An arginine on a loop of the target, a DUF4279 domain-containing protein from Gammaproteobacteria, reaches toward the sheet of an 88-residue minibinder. Nearby, the binder's first strand pairs with a target strand. Every structure and binding outcome here is predicted, and none has been measured.

Target: MPKLIYCYLNIFGSDFDAASFSVLDGVPKGDIVHQKSAAPKLRSPIKAMRQGNVVSWKTDKRYFSTNDIDNYEIFHDYLYEEDFLIRFLNDHMKLKELLKPFENETTEIWLVAIYEASLNERASGIYLGSNLIMALSNLNCAFSTDIHFLDN

Starting binder: MKIRKINIEIPINEKEFVFWIEDEDGSSIVIYGKKEDDEIKYTVAFYDGDELIEEEDKSLSEVLKDLGDKYEDAKNPLKALEKILLEN

In silico complex, binder last:
């Protein structure tokens, strides 16, 4: 079973004025990244939106931890991980309003969740319950996840 | 076998997704799924590095066959993702 390691928000778009956004009251500390998109050429509109020069503003990474969970049960990790992601989204709800003056047709908010899997573990998939889907929708937020398979 | 990374992207509309498998040999399979009515229609693209080798519309059963033994570990995550989107 893949294990959640950390998450962050990525707000990006073509010509996004991240510098002005990042200094607004209520915007947490984050990093600005200027990068050319090298997405493969697909018919998929998701990948097409990442062509060209993309400006991103990324929150700090928030690492998943079970230290604060009462009555922790190791086989329920997927529920704890979902609750962690929902809390993270709720902690950032103000960004929806703070971003409005900076939005254009290319602007997107993505929750990015990073998982690791060992070669000795069978992956059963990522749990994406209705509560997490609702939290994403409330922030107008898309979801991206990477599952990295570790070499032993 | 030799999957290095699986990337899953679901835009806000929740009616489509990208399921991207990268292997350790520099090849990748990109699966685009789109919900239409009560089913998901797939487009599968095969890449060698950045070069598109082949792209074709397929059913889920054809996608699973293409994954074969080499990408066996990606089958259950893909099936789970389809179930989530069809149930929502």
């Amino acid at each position: 079973m893949p294990k959640l390691i950390y998450c962050y928000l990525n707000i990006f778009g073509s010509d996004f004025d991240a510098a002005s956004f990042s200094v607004l009251d209520g915007v947490p500390k984050g990093d600005i990244v200027h990068q050319k998109s090298a997405a493969p050429k697909l018919r998929s509109p998701i990948k097409a939106m990442r062509q060209g020069n993309v400006v991103s503003w990324k929150t700090d990474k928030r690492y998943f931890s079970t230290n604060d969970i009462d009555n922790y049960e190791i086989f329920h990790d997927y529920l704890y991980e979902e609750d962690f992601l929902i809390r993270f989204l709720n902690d950032h709800m103000k960004l929806k309003e703070l971003l409005k003056p900076f939005e254009n047709e290319t602007t997107e908010i993505w929750l990015v969740a990073i998982y690791e899997a060992s070669l000795n573990e069978r992956a059963s998939g990522i749990y994406l319950g209705s509560n997490l889907i609702m939290a994403l929708s409330n922030l107008n937020c898309a979801f991206s996840t990477d599952i990295h398979f570790l070499d032993n | 076998m030799k999957i290095r990374k699986i990337n899953i992207e679901i835009p806000i509309n929740e009616k489509e997704f990208v399921f991207w498998i990268e292997d350790e040999d520099g090849s990748s399979i990109v699966i685009y799924g789109k919900k239409e009515d009560d089913e998901i229609k797939y487009t599968v693209a095969f890449y060698d590095g950045d070069e598109l080798i082949e792209e074709e519309d397929k059913s889920l059963s054809e996608v699973l066959k293409d994954l074969g033994d080499k990408y066996e570990d990606a089958k259950n995550p893909l099936k789970a993702l389809e179930k989530i989107l069809l149930e929502n």

All substitutions are in the binder. Each variant is built on, and compared with, the working design, meaning the best so far.

## Variant 1

Q: Is Ala80→Met a gain-of-affinity substitution?

A: No, predicted affinity is essentially unchanged. Ala80, in the binder's second helix, has no steady contact. The longer methionine reaches the target's Gly125, but that touch appears to add little. The starting binder remains the working design.

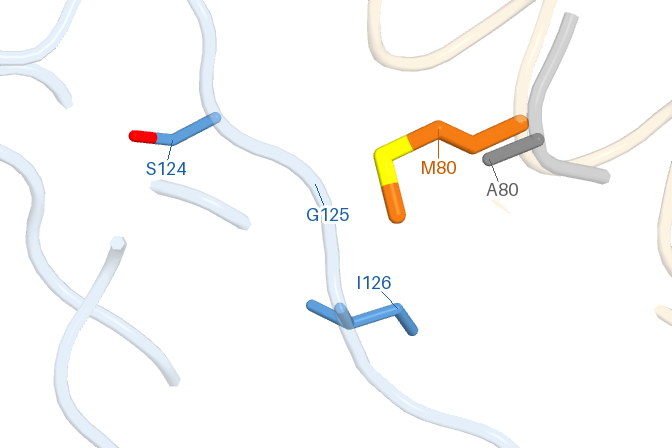
Ala80→Met near the target's Ser124, Gly125 and Ile126, with the old side chain gray, the new one orange and target residues blue. Throughout, dashed lines are the polar contacts of just the one model drawn; only those that persist from model to model count as bonds in the text.

## Variant 2

Q: In which direction does Ile12→Val + Glu16→Gln + Asp73→Glu push binding?

A: Sharply downward, in the prediction. In the working design, loop residue Ile12 rests on the target's Asn140 and second-strand Glu16 on its Ile46, while helical Asp73 has no steady partner. The variant cannot be placed reliably, so these conservative changes share the blame and are dropped.

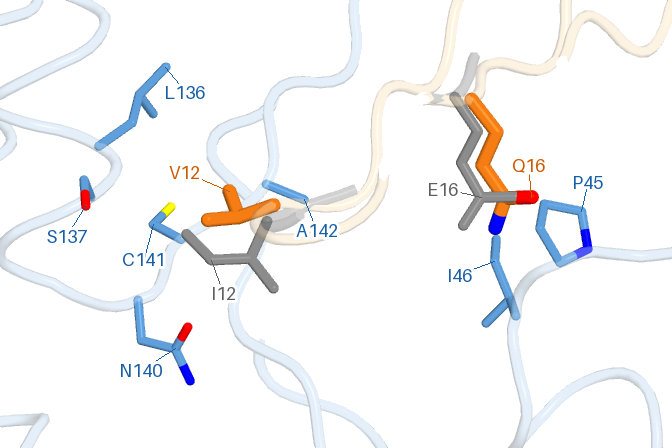
Ile12→Val and Glu16→Gln with the target's Pro45, Ile46 and Asn140.

## Variant 3

Q: How would you describe the impact of Ile3→Phe + Asp73→Ile on binding?

A: Negative, the prediction suggests. Ile3, just before the first strand, lies against the target's Phe149, where a bulky ring may fit poorly. Position 73 loses a charge but has no steady contact to lose. No dependable complex emerges, and neither substitution is kept.

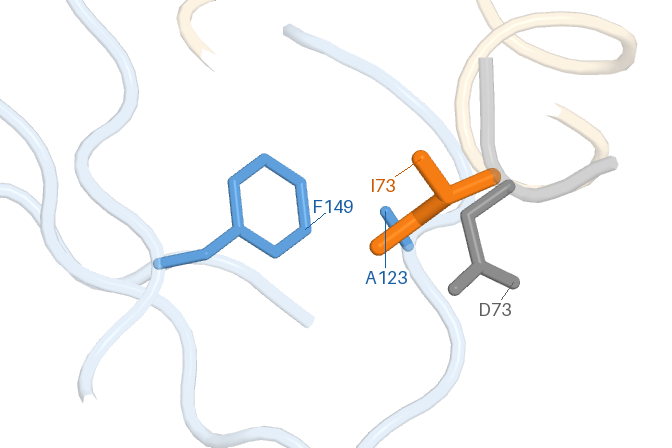
Asp73→Ile, overlaid on the earlier pose, with the target's Ala123 and Phe149.

## Variant 4

Q: Does Lys5→Tyr + Glu55→Tyr + Asp57→Tyr raise affinity?

A: No, predicted affinity falls steeply. First-strand Lys5 forms a salt bridge with the target's Asp146 and touches its His148, while Glu55 and Asp57, on the fifth strand, pair with the target's Arg43. Neutral tyrosines cannot reproduce those charge pairs, which may be why no convincing binding mode appears. The variant is discarded.

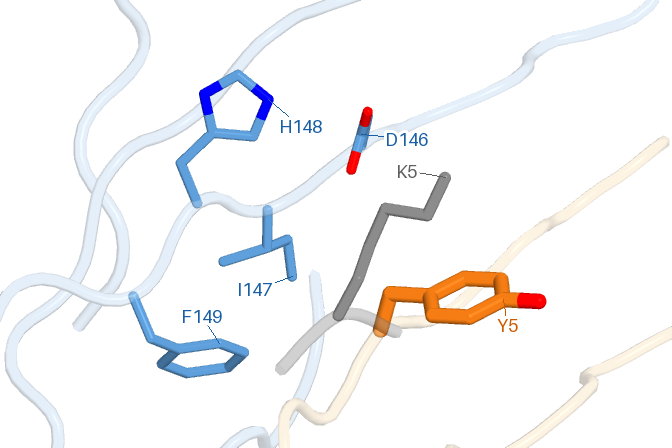
Lys5→Tyr beside the target's Asp146 and His148.

## Variant 5

Q: Which way does Lys5→Ile + Ile12→Asn + Trp20→Phe move binding?

A: Far downward, as modelled. Lys5 again gives up the charge that suits the target's Asp146, and Ile12 turns polar. Second-strand Trp20, which lies on the target's Pro40 and Lys47, shrinks. The variant's placement is too uncertain to separate these effects, and the working design stands.

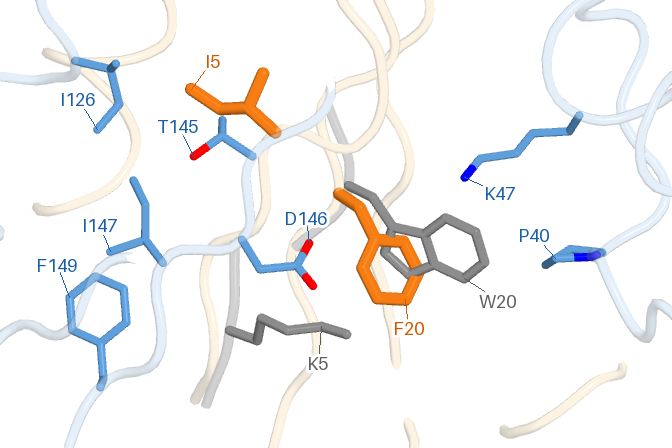
Lys5→Ile and Trp20→Phe, overlaid on the earlier pose, with the target's Pro40, Lys47 and Asp146.

## Variant 6

Q: What impact does Tyr32→His have on binding?

A: A negative one is predicted. Tyr32, on the third strand, covers the target's Ser44 and Pro45. Histidine yields no trustworthy pose, perhaps because its smaller, more polar ring covers this loop less well. Tyrosine stays.

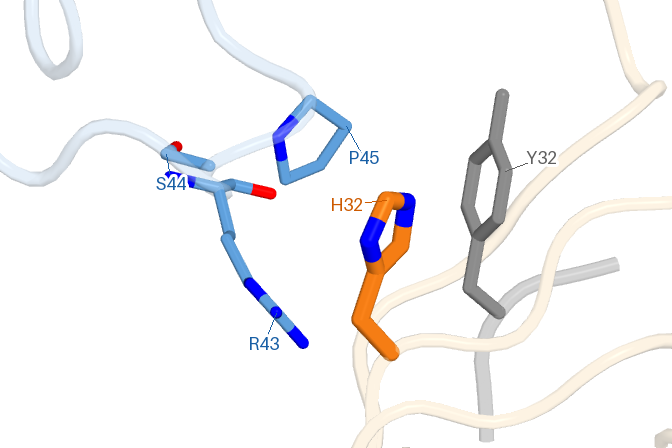
Tyr32→His near the target's Arg43, Ser44 and Pro45.

## Variant 7

Q: Does Arg4→Asn + Trp20→Glu + Tyr47→Met increase affinity?

A: No, computed affinity is about the same. First-strand position 4 keeps its backbone hydrogen bond to the target's Phe149. Glu20 trades tryptophan's packing for a salt bridge with the target's Lys47. On the fourth strand, Met47 still touches the target's Leu42 but loses tyrosine's hydrogen bond to the Lys41 backbone. Gains and losses may cancel, and nothing is adopted.

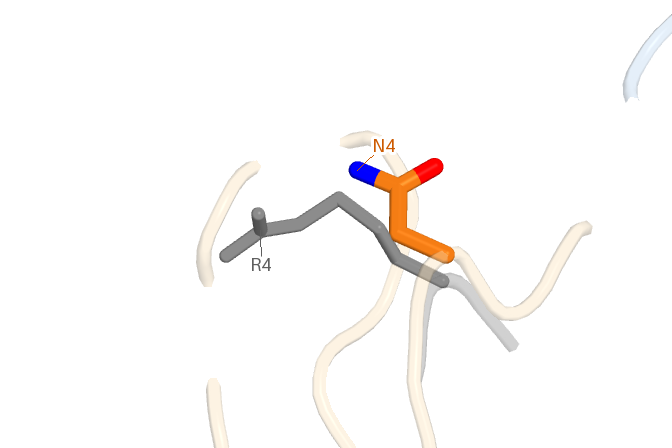
Arg4→Asn, with no target residue close enough to draw.

## Variant 8

Q: In which direction does Glu9→Tyr + Val30→Leu push binding?

A: Strongly downward, according to the prediction. First-strand Glu9 pairs with the target's Lys47 and Arg50 and nestles against its Trp110 and Ser144. Third-strand Val30 touches the target's Leu42. Both replacements are larger and may crowd the interface, though no reliable pose is available to check. Both are dropped.

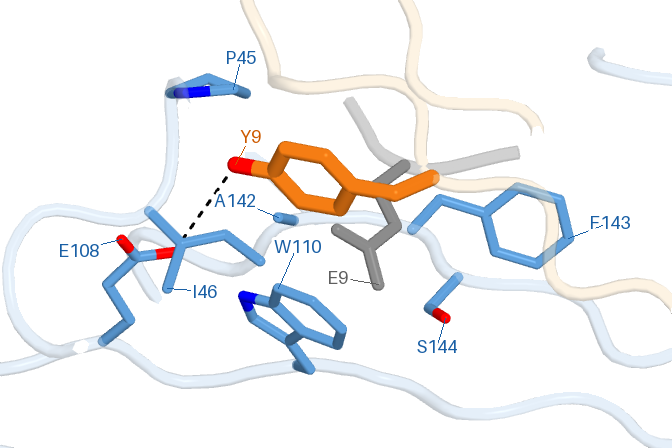
Glu9→Tyr among the target's Trp110, Phe143 and Ser144.

## Variant 9

Q: How would you describe the impact of Ile3→Thr + Arg4→Ile + Glu14→Gln?

A: Predicted binding suffers. Threonine offers less nonpolar surface than Ile3 to the target's Phe149, a possible cause. Arg4 binds through its backbone, and loop residue Glu14 only grazes the target's Ile133. The variant finds no well-defined placement and is set aside.

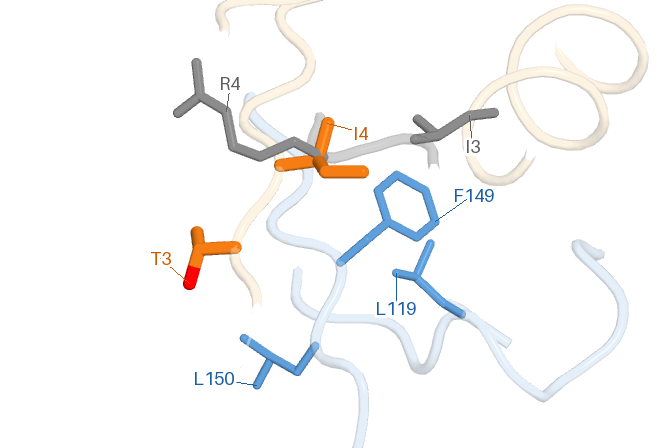
Ile3→Thr and Arg4→Ile near the target's Leu119, Phe149 and Leu150.

## Variant 10

Q: Is Arg4→Tyr + Glu9→Met + Ile12→Val a gain-of-affinity combination?

A: No, it reduces predicted affinity. Methionine removes the charge with which Glu9 meets the target's Lys47 and Arg50, valine shortens the side chain facing its Asn140, and tyrosine replaces a backbone-bonded arginine. Without a credible complex, the cause stays unresolved. The starting binder is retained.

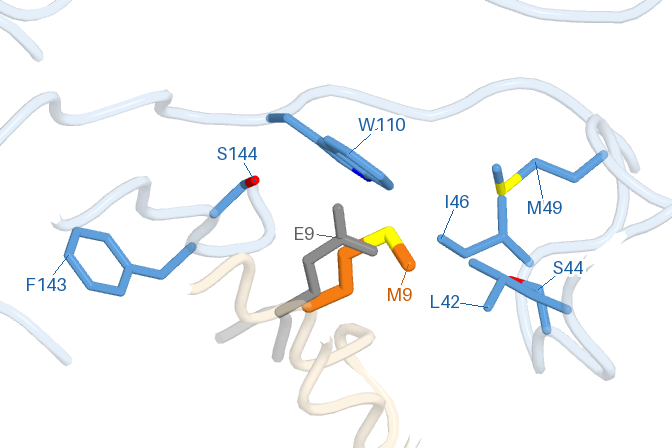
Glu9→Met with the target's Ile46, Trp110 and Ser144.

## Variant 11

Q: Which way does Pro11→Val move binding?

A: Upward, in the prediction. Both residues touch the target's Ile46, so the contact changes lie elsewhere. Binder Ile12 moves from the target's Asn140 to its Ile133, and binder Asn13 gains hydrogen bonds to the target's Ser137, although Ile8 stops packing against the target's Thr145. Valine suits a strand better than proline and probably lets the following loop settle. This becomes the working design.

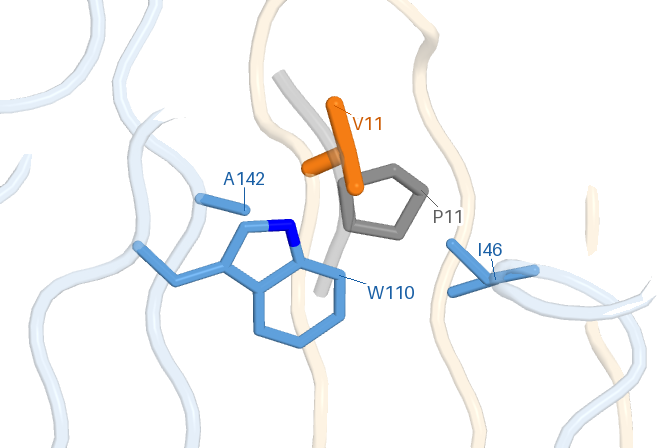
Pro11→Val beside the target's Ile46, Trp110 and Ala142.

## Variant 12

Q: What impact does Val11→Leu + Pro77→Arg + Ala80→Met have?

A: A negative one on predicted binding. Position 11 shifts from the target's Ile46 to its Ala142. In the second helix, Arg77 gives up proline's contact with the target's Ile126 and hydrogen-bonds to its Ser124 backbone, while Met80, like alanine, only brushes Ile126. Binder Glu9 also loses its salt bridge to the target's Lys47. No single change can be blamed, and none is kept.

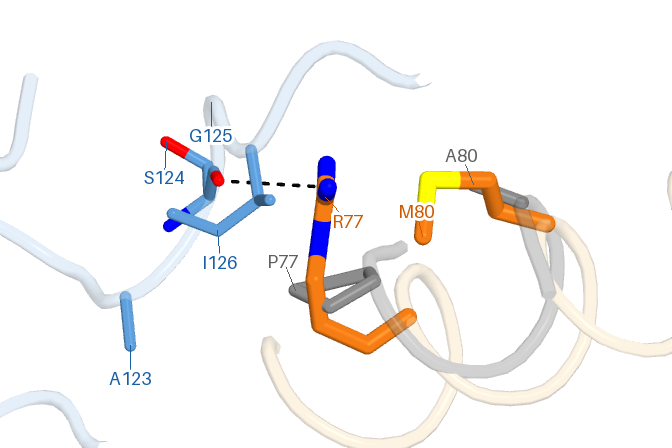
Pro77→Arg and Ala80→Met along the target's Ser124, Gly125 and Ile126.

## Variant 13

Q: Is Ile3→Leu a gain-of-affinity substitution?

A: No, predicted affinity drops sharply, and no dependable pose remains. Leucine has the same size and nonpolar character as the isoleucine lying on the target's Phe149, so the contacts do not explain so large a loss. The working design keeps Ile3.

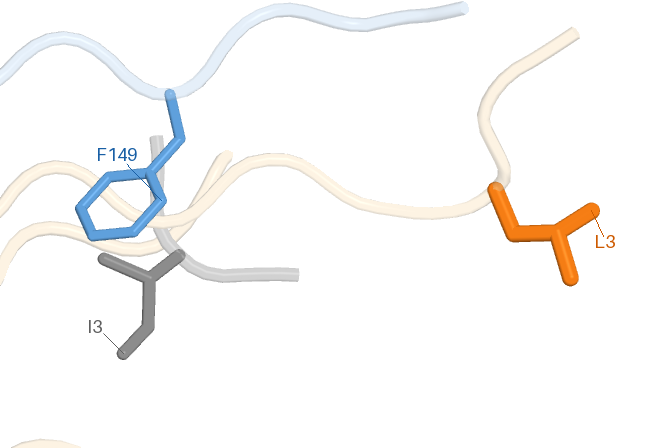
Ile3→Leu, overlaid on the earlier pose, beside the target's Phe149.

## Variant 14

Q: In which direction does Arg4→Lys + Glu9→Asp push binding?

A: Upward, as computed. Lys4 preserves the backbone bond to the target's Phe149. Asp9 gives up glutamate's links to the target's Ser44 and Lys47, but stays against its Trp110 and Ser144 and now hydrogen-bonds to Ser144.

Binder Ile10, Val30 and Tyr32 gain contact with the target's Leu128, Leu42 and Arg43, respectively, while Val11, Glu16 and Val18 leave its Ile46. The shorter acid may allow a better seating, but neither substitution is tested alone. Both are carried forward.

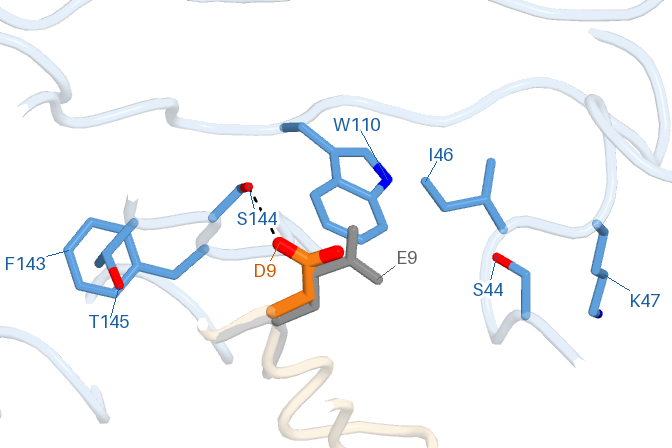
Glu9→Asp with the target's Lys47, Trp110 and Ser144.

## Variant 15

Q: How would you describe the impact of Ile8→Asp + Asn13→Gln + Glu16→Phe?

A: Strongly negative, by prediction. Ile8 pairs through its backbone with the target's Thr145, and aspartate is a poor strand former. Asn13 hydrogen-bonds to the target's Ser137 and Asn140, an arrangement the longer glutamine might miss. Phenylalanine adds bulk where Glu16 meets the target's Pro45. With no reliable pose these remain guesses, and the variant is dropped.

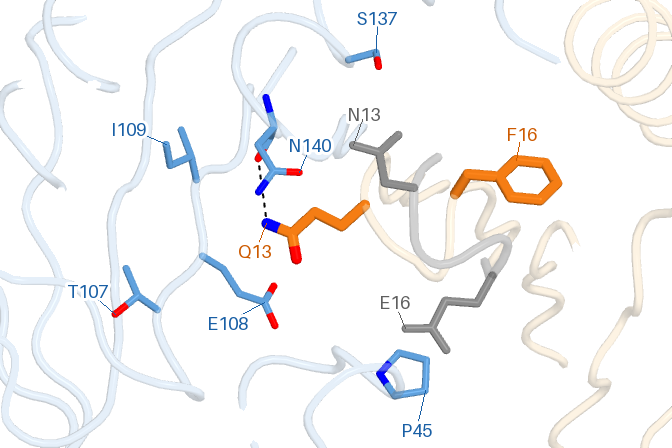
Asn13→Gln and Glu16→Phe near the target's Pro45, Ser137 and Asn140.

## Variant 16

Q: Does Glu24→Ala raise affinity?

A: No, predicted affinity falls heavily. Loop residue Glu24 sits near the target's Asp151, and alanine removes that like-charge pairing, but the whole binder shifts. Its Ile3, Ile10 and Ile12 lose the target's Phe149, Leu128 and Ser137, respectively. New contacts, including a backbone bond from binder Lys2 to the target's Asp151, apparently do not compensate. Why the shift occurs is unclear, and Glu24 stays.

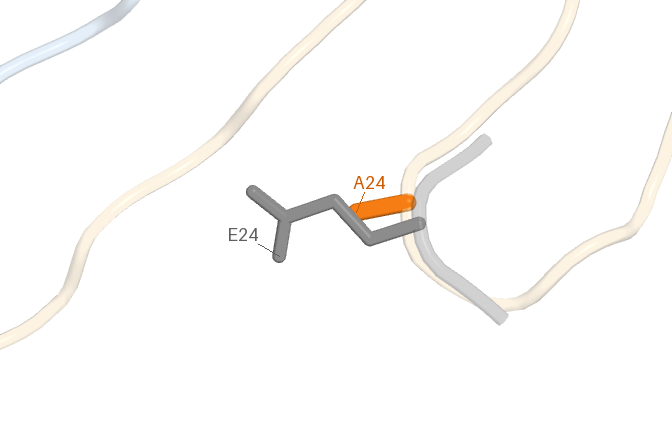
Glu24→Ala, with the old binder overlaid on the new pose and no target residue close enough to draw.

## Variant 17

Q: Which way does Ile3→Leu + Pro77→Asn + Ala80→Met move binding?

A: Upward, the prediction indicates. Leu3 keeps the contact with the target's Phe149. Asn77 rests on the target's Gly125, as proline does, and adds hydrogen bonds to the Gly125 and Ile126 backbone. Met80 reaches the target's Leu128, which alanine does not, while binder Ile10 lets go of it.

On earlier working designs, Leu3 alone is very unfavorable and Met80 alone neutral. Asn77 is thus a plausible contributor, but it is never isolated. All three join the working design.

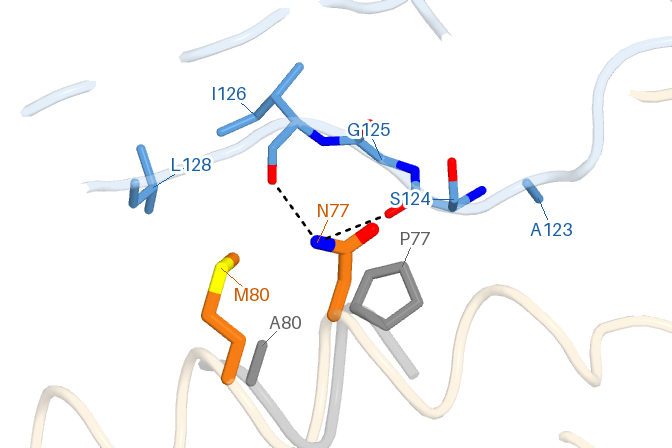
Pro77→Asn and Ala80→Met with the target's Gly125, Ile126 and Leu128.

## Variant 18

Q: What impact does Ile12→Met have on binding?

A: A negative one, as modelled. Ile12 sits against the target's helical Ile133 and Leu136, whereas methionine touches only Ile133. Neighboring binder Asn13 loses its hold on the target's Ser137 and packs against its Asn140 instead. Isoleucine's branched shape probably helps position this loop, and it stays.

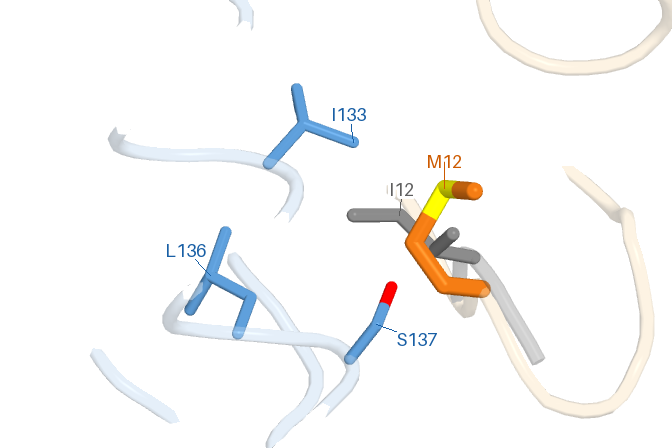
Ile12→Met beside the target's Ile133, Leu136 and Ser137.

## What the target wants

The best design is variant 17, carrying Ile3→Leu + Arg4→Lys + Glu9→Asp + Pro11→Val + Pro77→Asn + Ala80→Met. It is predicted to bind far better than the start, with a confidently modelled interface.

Final binder: MKLKKINIDIVINEKEFVFWIEDEDGSSIVIYGKKEDDEIKYTVAFYDGDELIEEEDKSLSEVLKDLGDKYEDAKNNLKMLEKILLEN

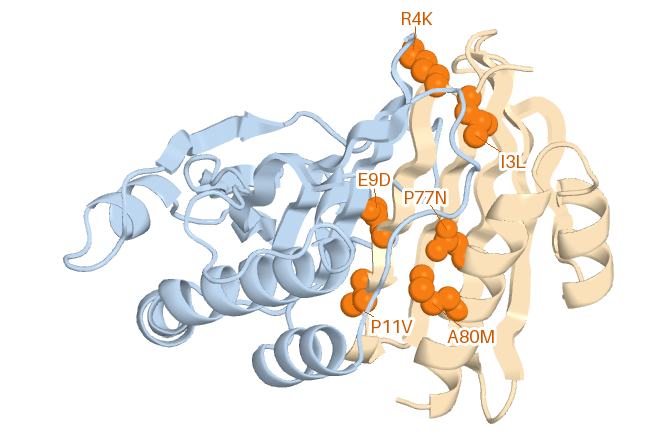
The final complex, with the target pale blue, the binder pale orange and side chains that differ from the start shown as orange spheres.

The predictions favor a binder strand whose positions 4, 6, 8 and 10 pair by backbone with the target's Phe149, Ile147, Thr145 and Phe143. Along it, they favor a short acid at 9 near the target's Ser144, alongside Lys4, and valine over proline at 11. The next loop does best with Ile12 against the target's Ile133 and Leu136, and Asn13 bonded to its Ser137.

Binder position 3 suits an aliphatic side chain against the target's Phe149, with the choice depending on context. Binder Tyr32, Thr43 and Glu55 meet the target's Arg43. In the helix, the favored combination has Asn77 bonding to the target's loop backbone and nonpolar Met80 and Ile84 covering its Leu128.

The predictions argue against methionine at 12, histidine at 32 and alanine at 24, despite the like charge near Glu24. Less certainly, because these changes come in groups, they also discourage bulky neutral residues at 9, aspartate at 8, and stripping charge from Lys5, Glu55 and Asp57.